Student: The target is an EthD family reductase from Chloroflexota: MKLVALYKKPADPEAFEKRYFEGHAPLMEQVPGLQEMKITRFKRTLAGEGFYMMVEMDFGDKETFNAAMQSQEMAAAGKDVNEFAADILTLMIAK

The starting antibody Fv, numbered sequentially along each chain, is: VH: EVQLVQSGAEVKKPGESLKISCKGSGYVFPLYNIGWVRQMPGKGLEWMGVILPFISDIRYSPSFQGQVTISADKSISTAYLQWSSLKASDTAMYYCAREGGGDDDDNDPEDEEVWGKGTTVTVSS VL: QSVLTQPPSASGTPGQRVTISCSGSSSLSGGALFYWYQQLPGTAPKLFIYRDSNRPSGVPDRFSGSKSGTSASLAISGLRSEDEADYYCAALDPSTYTMVFGTGTKVTVL

Folding the sequences together gives this model.
């Protein structure tokens, strides 16, 4: 099971990237059961709503995912992302 | 079993503060939206707002923006509805509801909507 | 703010079909998703229809929902005495994740 974050284009991309990789990503790395974090930046939108960055967080099985979502480390990461990206963030659970 | 347990009935005076609670159990609390609904005596349902506890994303009805505070404590799986200064017109039944999950049409029982039994709030002199 | 208007009442005899309308104001989002709730006296509302036409587990298939533009309809076929309740539509704006309830309809079984 994966947690997927989609970010719309931020008002200041350089500031967003700095906050994400210097502040937020270290918090995510502490979340128990996180197996892989893949970051995709988009080159061009062909149709529909455009996005700036996608982050896929893979936790493996459902039990590991559910435990991670209730962890103190995930709570800290969720609070942090809301402080700087709430208005551009879409969060989804992948099947 | 998924359950929402709401705090007990409240009798208050105008001008007093109040915080009522909604405790979720049997599911992964941070991942599901919790909504609040008011029903004044003999009246219909009014949507007040919603919180996603995972990131503390809070959305209010325009009618309730600035009138109440919605919050949650993930460590105890509890959502809150709070007034800083109650009015007699706040006399009502207050429900919490865990909104259903899933954007697809799959009928997963764990993702079905669940309601609390309500908290009666009476504000009188 | 959007308004959802329902008839104040509807009635039928056992076995008949009752239809409840839910009319959205012009400010309602065209992409709104409709929900229907049953409320028995003295109890919390119960979800009967979600996202326009879907039924939760345990809701009889004689309850059906439909949408046309910014309006929705609940149909109760094979009306039973236990269907006597208040019924509310609701609309979710998926872009803002905000909801509004309809004015409510009291269904009486004659």
């Amino acid at each position: 099971m994966k947690l997927v974050a989609l970010y719309k284009k931020p008002a200041d991309p350089e500031a967003f990237e700095k906050r994400y990789f210097e502040g937020h990503a270290p918090l995510m790395e502490q979340v128990p059961g996180l197996q892989e974090m893949k970051i995709t930046r988009f080159k061009r939108t062909l149709a529909g709503e455009g996005f700036y960055m996608m982050v896929e967080m893979d936790f493996g099985d459902k039990e590991t995912f559910n435990a991670a979502m209730q962890s103190q480390e995930m709570a800290a990461a969720g609070k942090d992302v809301n402080e700087f990206a709430a208005d551009i963030l879409t969060l989804m659970i992948a099947k | 079993e998924v359950q929402l347990v709401q705090s007990g009935a409240e009798v208050k005076k105008p001008g007093e503060s109040l915080k009522i609670s909604c405790k979720g159990s049997g599911y992964v609390f941070p991942l599901y939206n919790i909504g609040w609904v008011r029903q004044m005596p003999g009246k219909g349902l009014e949507w007040m707002g919603v919180i996603l506890p995972f990131i503390s994303d809070i959305r209010y009805s325009p009618s309730f923006q600035g009138q109440v505070t919605i919050s949650a404590d993930k460590s105890i799986s509890t959502a809150y509805l709070q007034w800083s200064s109650l009015k007699a017109s706040d006399t009502a039944m207050y429900y919490c509801a865990r909104e259903g999950g899933g954007d697809d049409d799959d009928n997963d029982p764990e993702d079905e909507e669940v309601w609390g039994k309500g908290t009666t709030v009476t504000v009188s002199s | 703010q959007s308004v959802l208007t329902q008839p104040p009442s509807a009635s039928g005899t056992p076995g008949q079909r009752v239809t409840i309308s839910c009319s959205g104001s012009s400010s309602l989002s065209g992409g709104a998703l409709f929900y229907w709730y049953q409320q028995l006296p003295g109890t919390a509302p119960k979800l009967f229809i979600y996202r326009d036409s879907n039924r939760p587990s345990g809701v009889p298939d004689r309850f059906s929902g439909s949408k046309s533009g910014t309006s929705a309809s609940l149909a109760i076929s094979g009306l039973r005495s236990e269907d006597e309740a208040d019924y509310y539509c609701a609309a979710l704006d998926p872009s803002t994740y905000t909801m509004v309830f309809g004015t409510g309809t009291k269904v009486t079984v004659l």

All structures and binding changes here are computational predictions, unconfirmed by measurement.

True or false: HC F54→R, S56→Y, D57→E and D106→N together would favor binding.

Tutor: False; predicted binding falls sharply. In the starting design, HC F54 in CDR-H2 lies against the target's L3, M69, M74 and L91, HC S56 and D57 graze target N82, and HC D106 pairs with target K95. The mutant cannot be placed reliably. Arginine probably suits that greasy patch poorly, though the other mutations may contribute.

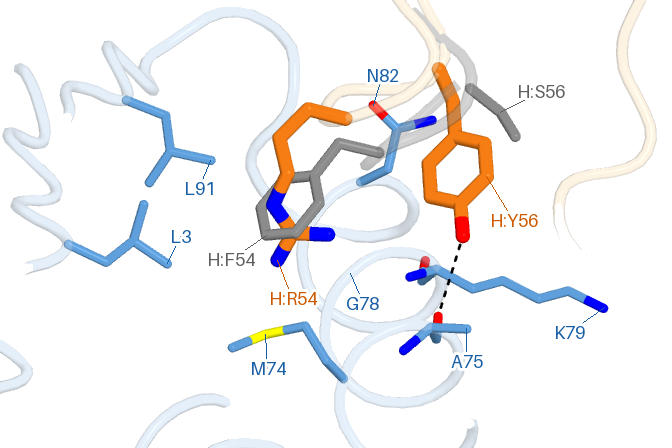
HC F54→R and S56→Y near target L3, M74, N82 and L91, with old side chains gray, new ones orange and target residues blue. Here and below, any dashes link polar atoms that lie close in one sampled model; only those that persist from model to model count as bonds in the text.

Student: Say whether HC L31→P, F54→L and I55→V hurt or help.

Tutor: They hurt predicted binding. HC L31 in CDR-H1 normally touches target M69, while HC I55 meets target G78, N82 and L91 and hydrogen-bonds to N82 through its backbone. The mutant's position is uncertain; shrinking these hydrophobic residues together may leave too little contact.

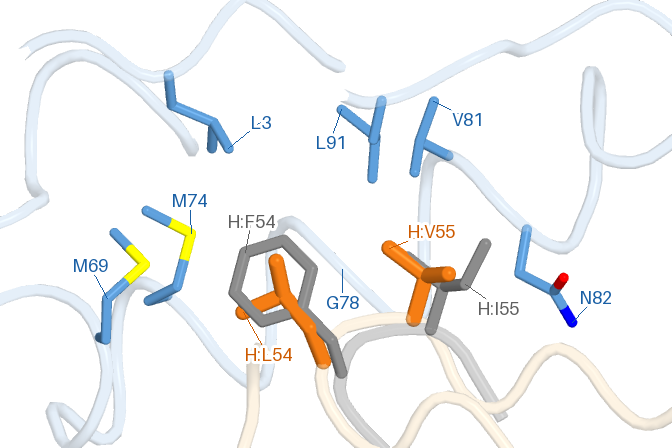
HC F54→L and I55→V near target M69, M74, G78 and L91.

Student: With HC F54→L, I58→T and N107→D, does the antibody still hold on as well?

Tutor: Yes, and far better in the prediction, so this becomes the template, the design that subsequent mutants build on. HC L54 keeps target M69 and M74 but loses L3 and L91. HC P30 gains target Q70, and HC I55 trades target N82 for V81. HC 58 and 107 make no lasting contact before or after. Leucine may let the loops settle differently, but its contribution isn't isolated.

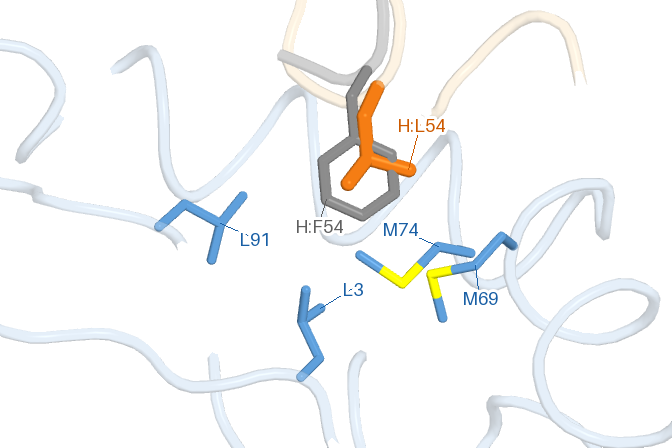
HC F54→L beside target L3, M69, M74 and L91.

Student: Tell me if HC V28→A, L31→F and D103→N with LC Y97→D compromise binding.

Tutor: Yes, predicted binding is badly compromised. In the template, HC V28 rests against target N66 and Q70, HC L31 against target F65, M69 and I93, and HC D103 pairs with target K95; LC Y97 has no stable contact. No dependable complex emerges. Alanine may offer too little surface, and phenylalanine too much bulk.

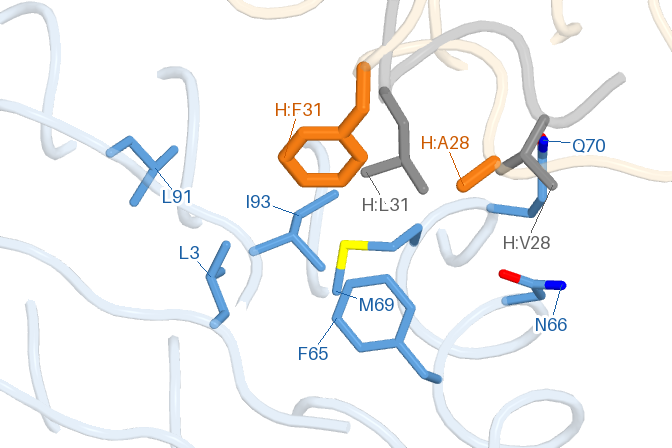
HC L31→F and V28→A near target F65, N66, M69 and Q70.

Student: True or false: HC L31→W, I55→Y and S56→E would favor binding.

Tutor: False; the prediction is much worse, with no trustworthy placement. Large rings may not fit where HC L31 meets target M69 and HC I55 meets target G78 and V81. Glutamate also brings a charge near target N82.

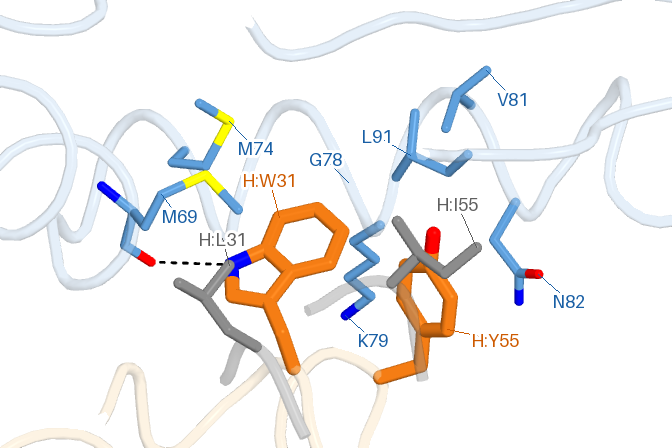
HC L31→W and I55→Y near target M69, G78 and V81.

Student: Do HC V28→D, D57→N and D103→N help or hurt?

Tutor: They hurt modelled binding. HC D28 hydrogen-bonds to target N66 and Q70, and HC N57 to target N82, which aspartate only brushed. But the salt bridges from HC 103 to target K95 and HC D108 to target K62 disappear. The new bonds may not repay those losses and the cost of stripping water from D28.

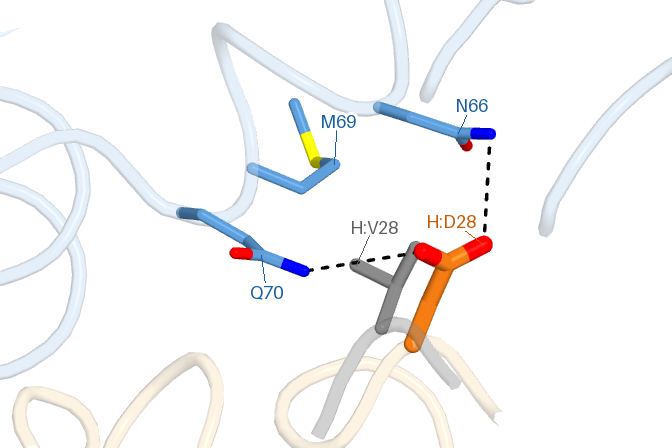
HC V28→D beside target N66, M69 and Q70.

Student: Does the mutant with HC L54→F, D57→Y and D108→T hold on as well as the template?

Tutor: No, it is predicted to hold far less well. HC F54 regains target L3 and L91, HC I55 recovers its backbone bond to target N82, and HC Y57 leans on target A86. Meanwhile HC T108 cannot pair with target K62, and HC P30 leaves target Q70. This partly reverses the rearrangement seen with leucine, suggesting that reaching more of the patch needn't mean fitting better.

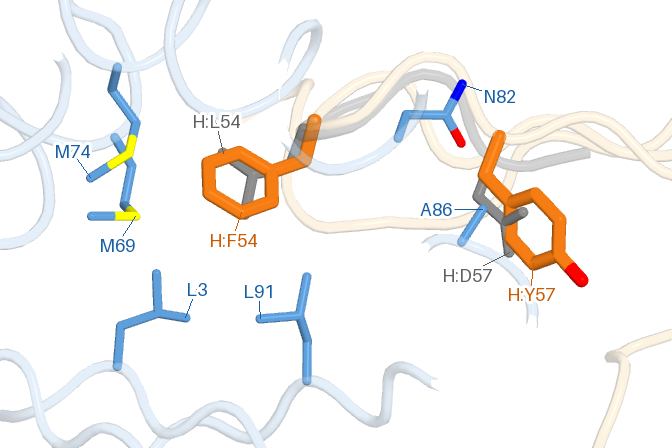
HC L54→F and D57→Y near target L3, M69, A86 and L91.

Student: Tell me if HC L31→E and I55→V compromise binding.

Tutor: Yes, severely, by the prediction. HC E31 still reaches target M69 and I93 but loses F65, and HC V55 keeps target G78 but loses V81. HC D108's bridge to target K62 also goes. A charge among nonpolar residues and a shorter side chain at 55 are both plausible costs.

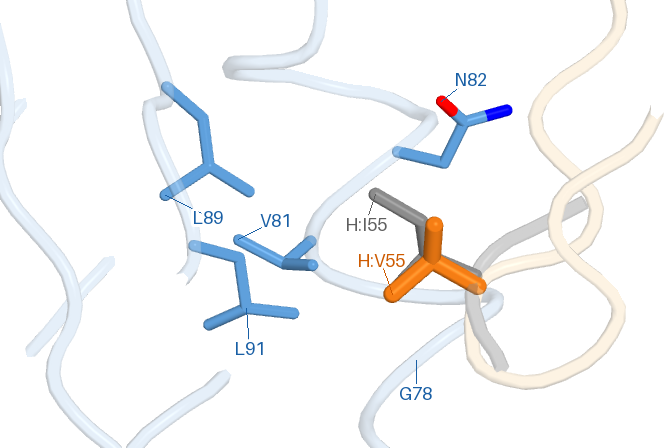
HC I55→V near target G78, V81 and N82.

Student: True or false: HC L31→F, L54→V and S56→T would favor binding.

Tutor: False; computed binding drops steeply, and the mutant's contacts are unresolved. Phenylalanine may crowd the site by target F65, M69 and I93, while valine may fall short of target M69 and M74. HC S56 had only grazed target N82.

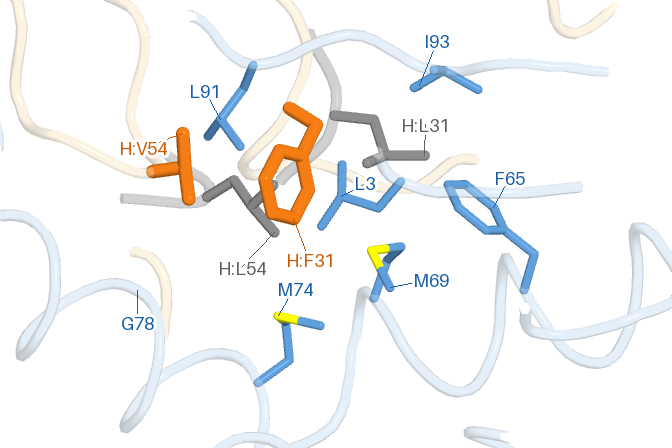
HC L31→F and L54→V near target F65, M69, M74 and I93.

Student: Say whether HC L31→I and D108→P hurt or help.

Tutor: They help predicted binding, giving a new template. HC I31 keeps target M69 and I93 but loses F65, and HC P108 gives up the bridge to target K62. The contacts don't explain the gain. Isoleucine may fit more comfortably, or proline may stiffen CDR-H3.

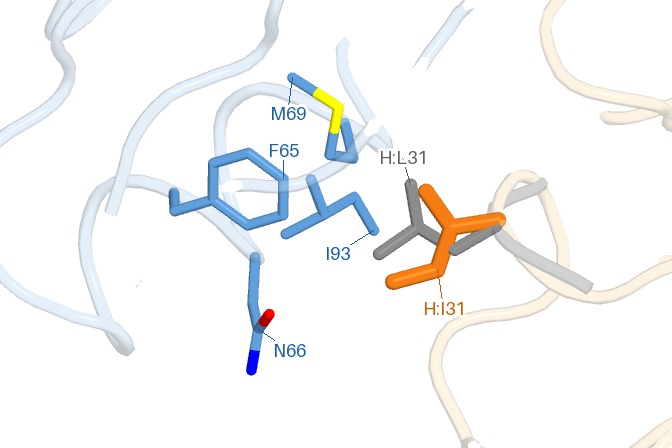
HC L31→I beside target F65, M69 and I93.

Student: With HC V28→E, D57→N and D104→P, does it still hold on as well?

Tutor: No, the modelled hold is weaker. HC E28 touches target N66 and hydrogen-bonds to Q70, and HC N57 bonds to target N82. HC P104 loses the bridge to target K95, although HC D106 takes it up. Again an acid at 28 accompanies a decline, without being proven the cause.

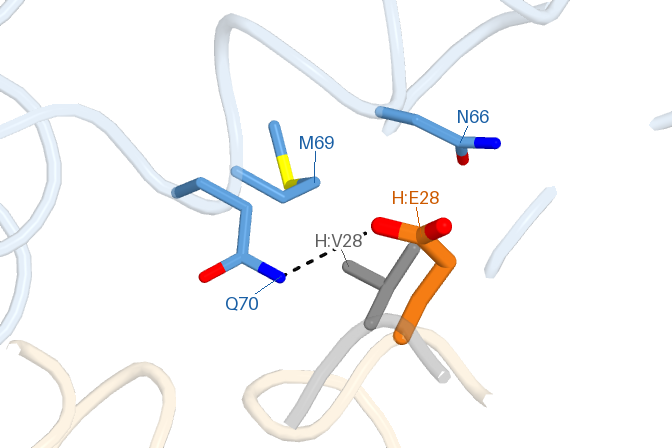
HC V28→E beside target N66, M69 and Q70.

Student: Tell me if HC V28→T and P109→D with LC L28→N compromise binding.

Tutor: No, predicted binding is intact, about level with the template, which stays. Threonine resembles valine in shape and keeps target N66 and Q70. The other positions have no persistent contact either way.

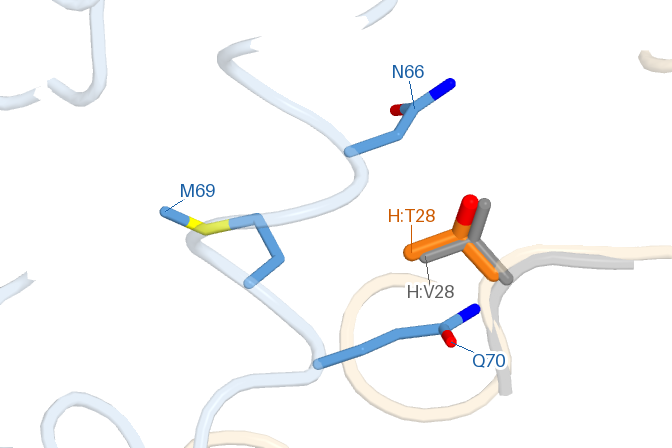
HC V28→T beside target N66, M69 and Q70.

Student: True or false: HC P30→S, I31→T, I55→N and D57→Y would favor binding.

Tutor: False; predicted binding is far weaker, and the placement is unreliable. Polar residues replace HC P30, I31 and I55, probably undermining contact with target Q70, M69, I93, G78 and V81. Tyrosine also adds bulk near target N82.

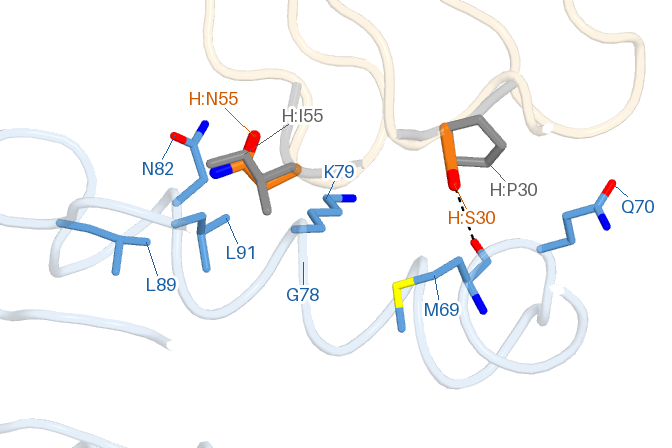
HC I55→N and P30→S near target Q70, G78 and N82.

Student: Do HC V28→T and Y32→F hurt or help?

Tutor: Neither; the prediction hardly moves, and the template stays. HC T28 keeps target N66 but lets go of Q70, apparently at little cost. HC 32 makes no regular contact with either ring.

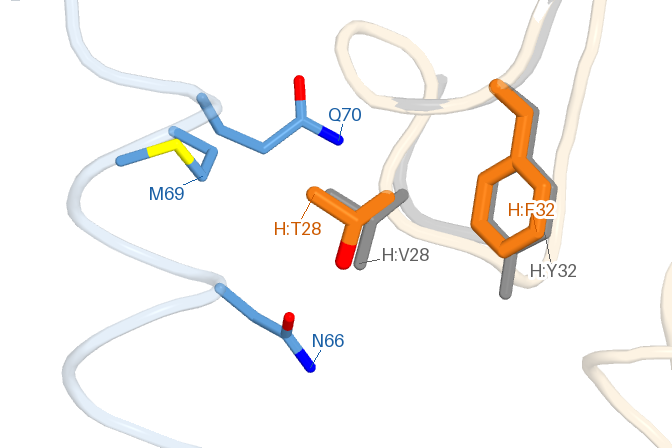
HC V28→T and Y32→F, with target N66, M69 and Q70.

Student: Does the mutant with HC D57→N, D103→N and E110→D plus LC N54→Q hold on as well?

Tutor: Yes, and even better in the prediction, making it the template. HC N57 turns a glancing contact with target N82 into a hydrogen bond, and HC D104 gains close contact with target K95. The other mutated positions have no lasting contact before or after, so HC D103 has no bridge to lose this time. N57 is a plausible contributor, though it also appeared in weaker mutants carrying an acid at 28.

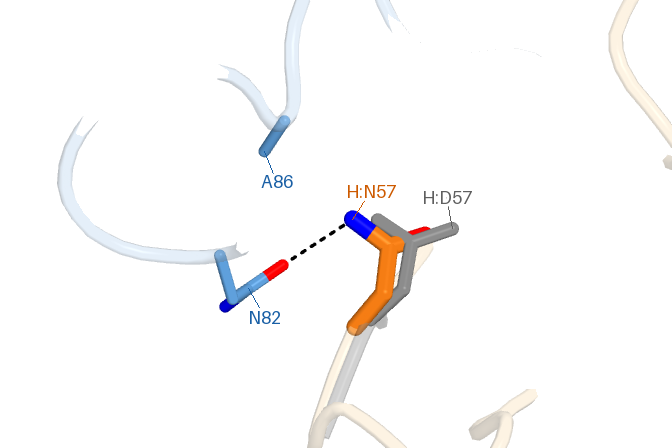
HC D57→N beside target N82 and A86.

Student: Tell me if HC V28→T and LC L33→I compromise binding.

Tutor: No, computed binding is about the same, so the template is kept. HC T28 touches and hydrogen-bonds to target N66 but loses Q70, seemingly an even trade. LC 33 has no stable contact in either form.

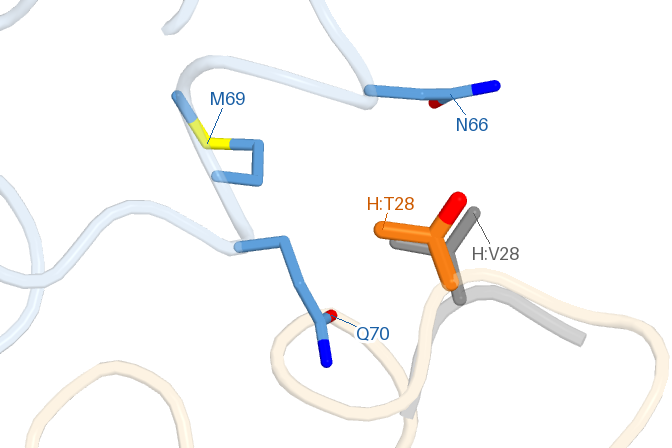
HC V28→T near target N66, M69 and Q70.

Student: True or false: HC V28→T, I31→L and L54→F would favor binding.

Tutor: False; predicted binding is much poorer, with no credible arrangement. In the template, HC I31 meets target M69 and I93, and HC L54 meets target L3, M69 and M74. Since threonine at 28 was tolerated, the reversions at 31 and 54 are the likelier cause, separately or together.

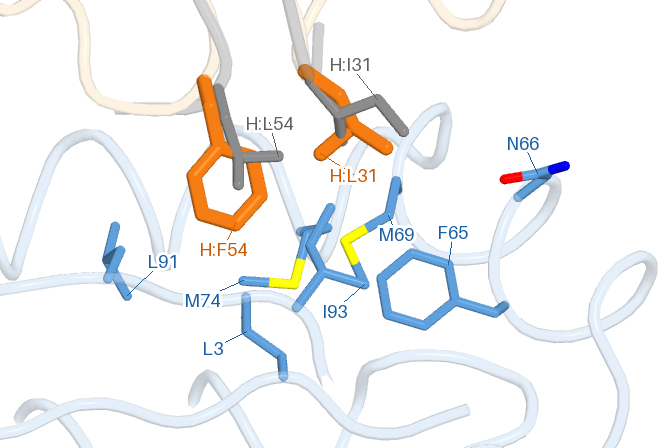
HC L54→F and I31→L near target L3, M69, M74 and I93.

Student: Which design is best overall?

Tutor: The current template, carrying HC L31→I, F54→L, D57→N, I58→T, D103→N, N107→D, D108→P and E110→D, plus LC N54→Q. Its interface is modelled confidently, and its predicted binding is far better than the starting design's: VH: EVQLVQSGAEVKKPGESLKISCKGSGYVFPIYNIGWVRQMPGKGLEWMGVILPLISNTRYSPSFQGQVTISADKSISTAYLQWSSLKASDTAMYYCAREGGGNDDDDPPDDEEVWGKGTTVTVSS VL: QSVLTQPPSASGTPGQRVTISCSGSSSLSGGALFYWYQQLPGTAPKLFIYRDSQRPSGVPDRFSGSKSGTSASLAISGLRSEDEADYYCAALDPSTYTMVFGTGTKVTVL

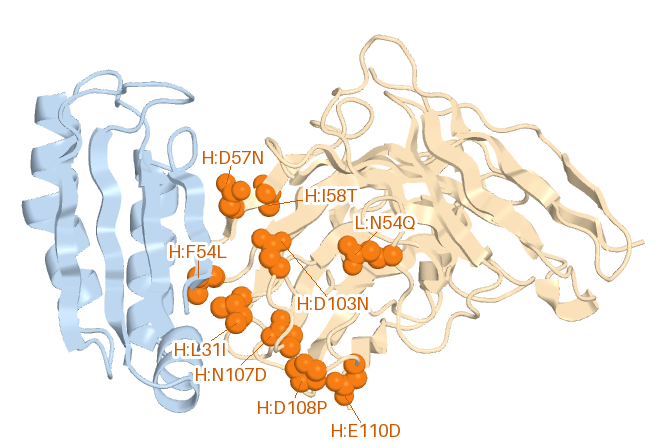
The final complex, with the target pale blue, the binder pale orange and side chains that differ from the start as orange spheres.

Student: What does this target want from a binder?

Tutor: The predictions favor medium-sized aliphatic side chains on CDR-H1 and CDR-H2: HC I31 against target M69 and I93, HC L54 against target L3, M69 and M74, and HC I55 against target G78 and V81, with its backbone bonded to N82.

Around these, they favor valine or threonine at HC 28 by target N66, HC P30 by target Q70, and HC N57 bonding to target N82. Framework HC K74 touches target A75, and HC D104 supplies an acid for target K95. The bridge to target K62 appears dispensable, and the LC makes no steady contact.

They disfavor mutants with aromatic, charged or smaller residues at HC 31, 54 or 55, or acids at HC 28. Because mutations always came in groups, these preferences are inferences, but fit seems to matter more than added contacts.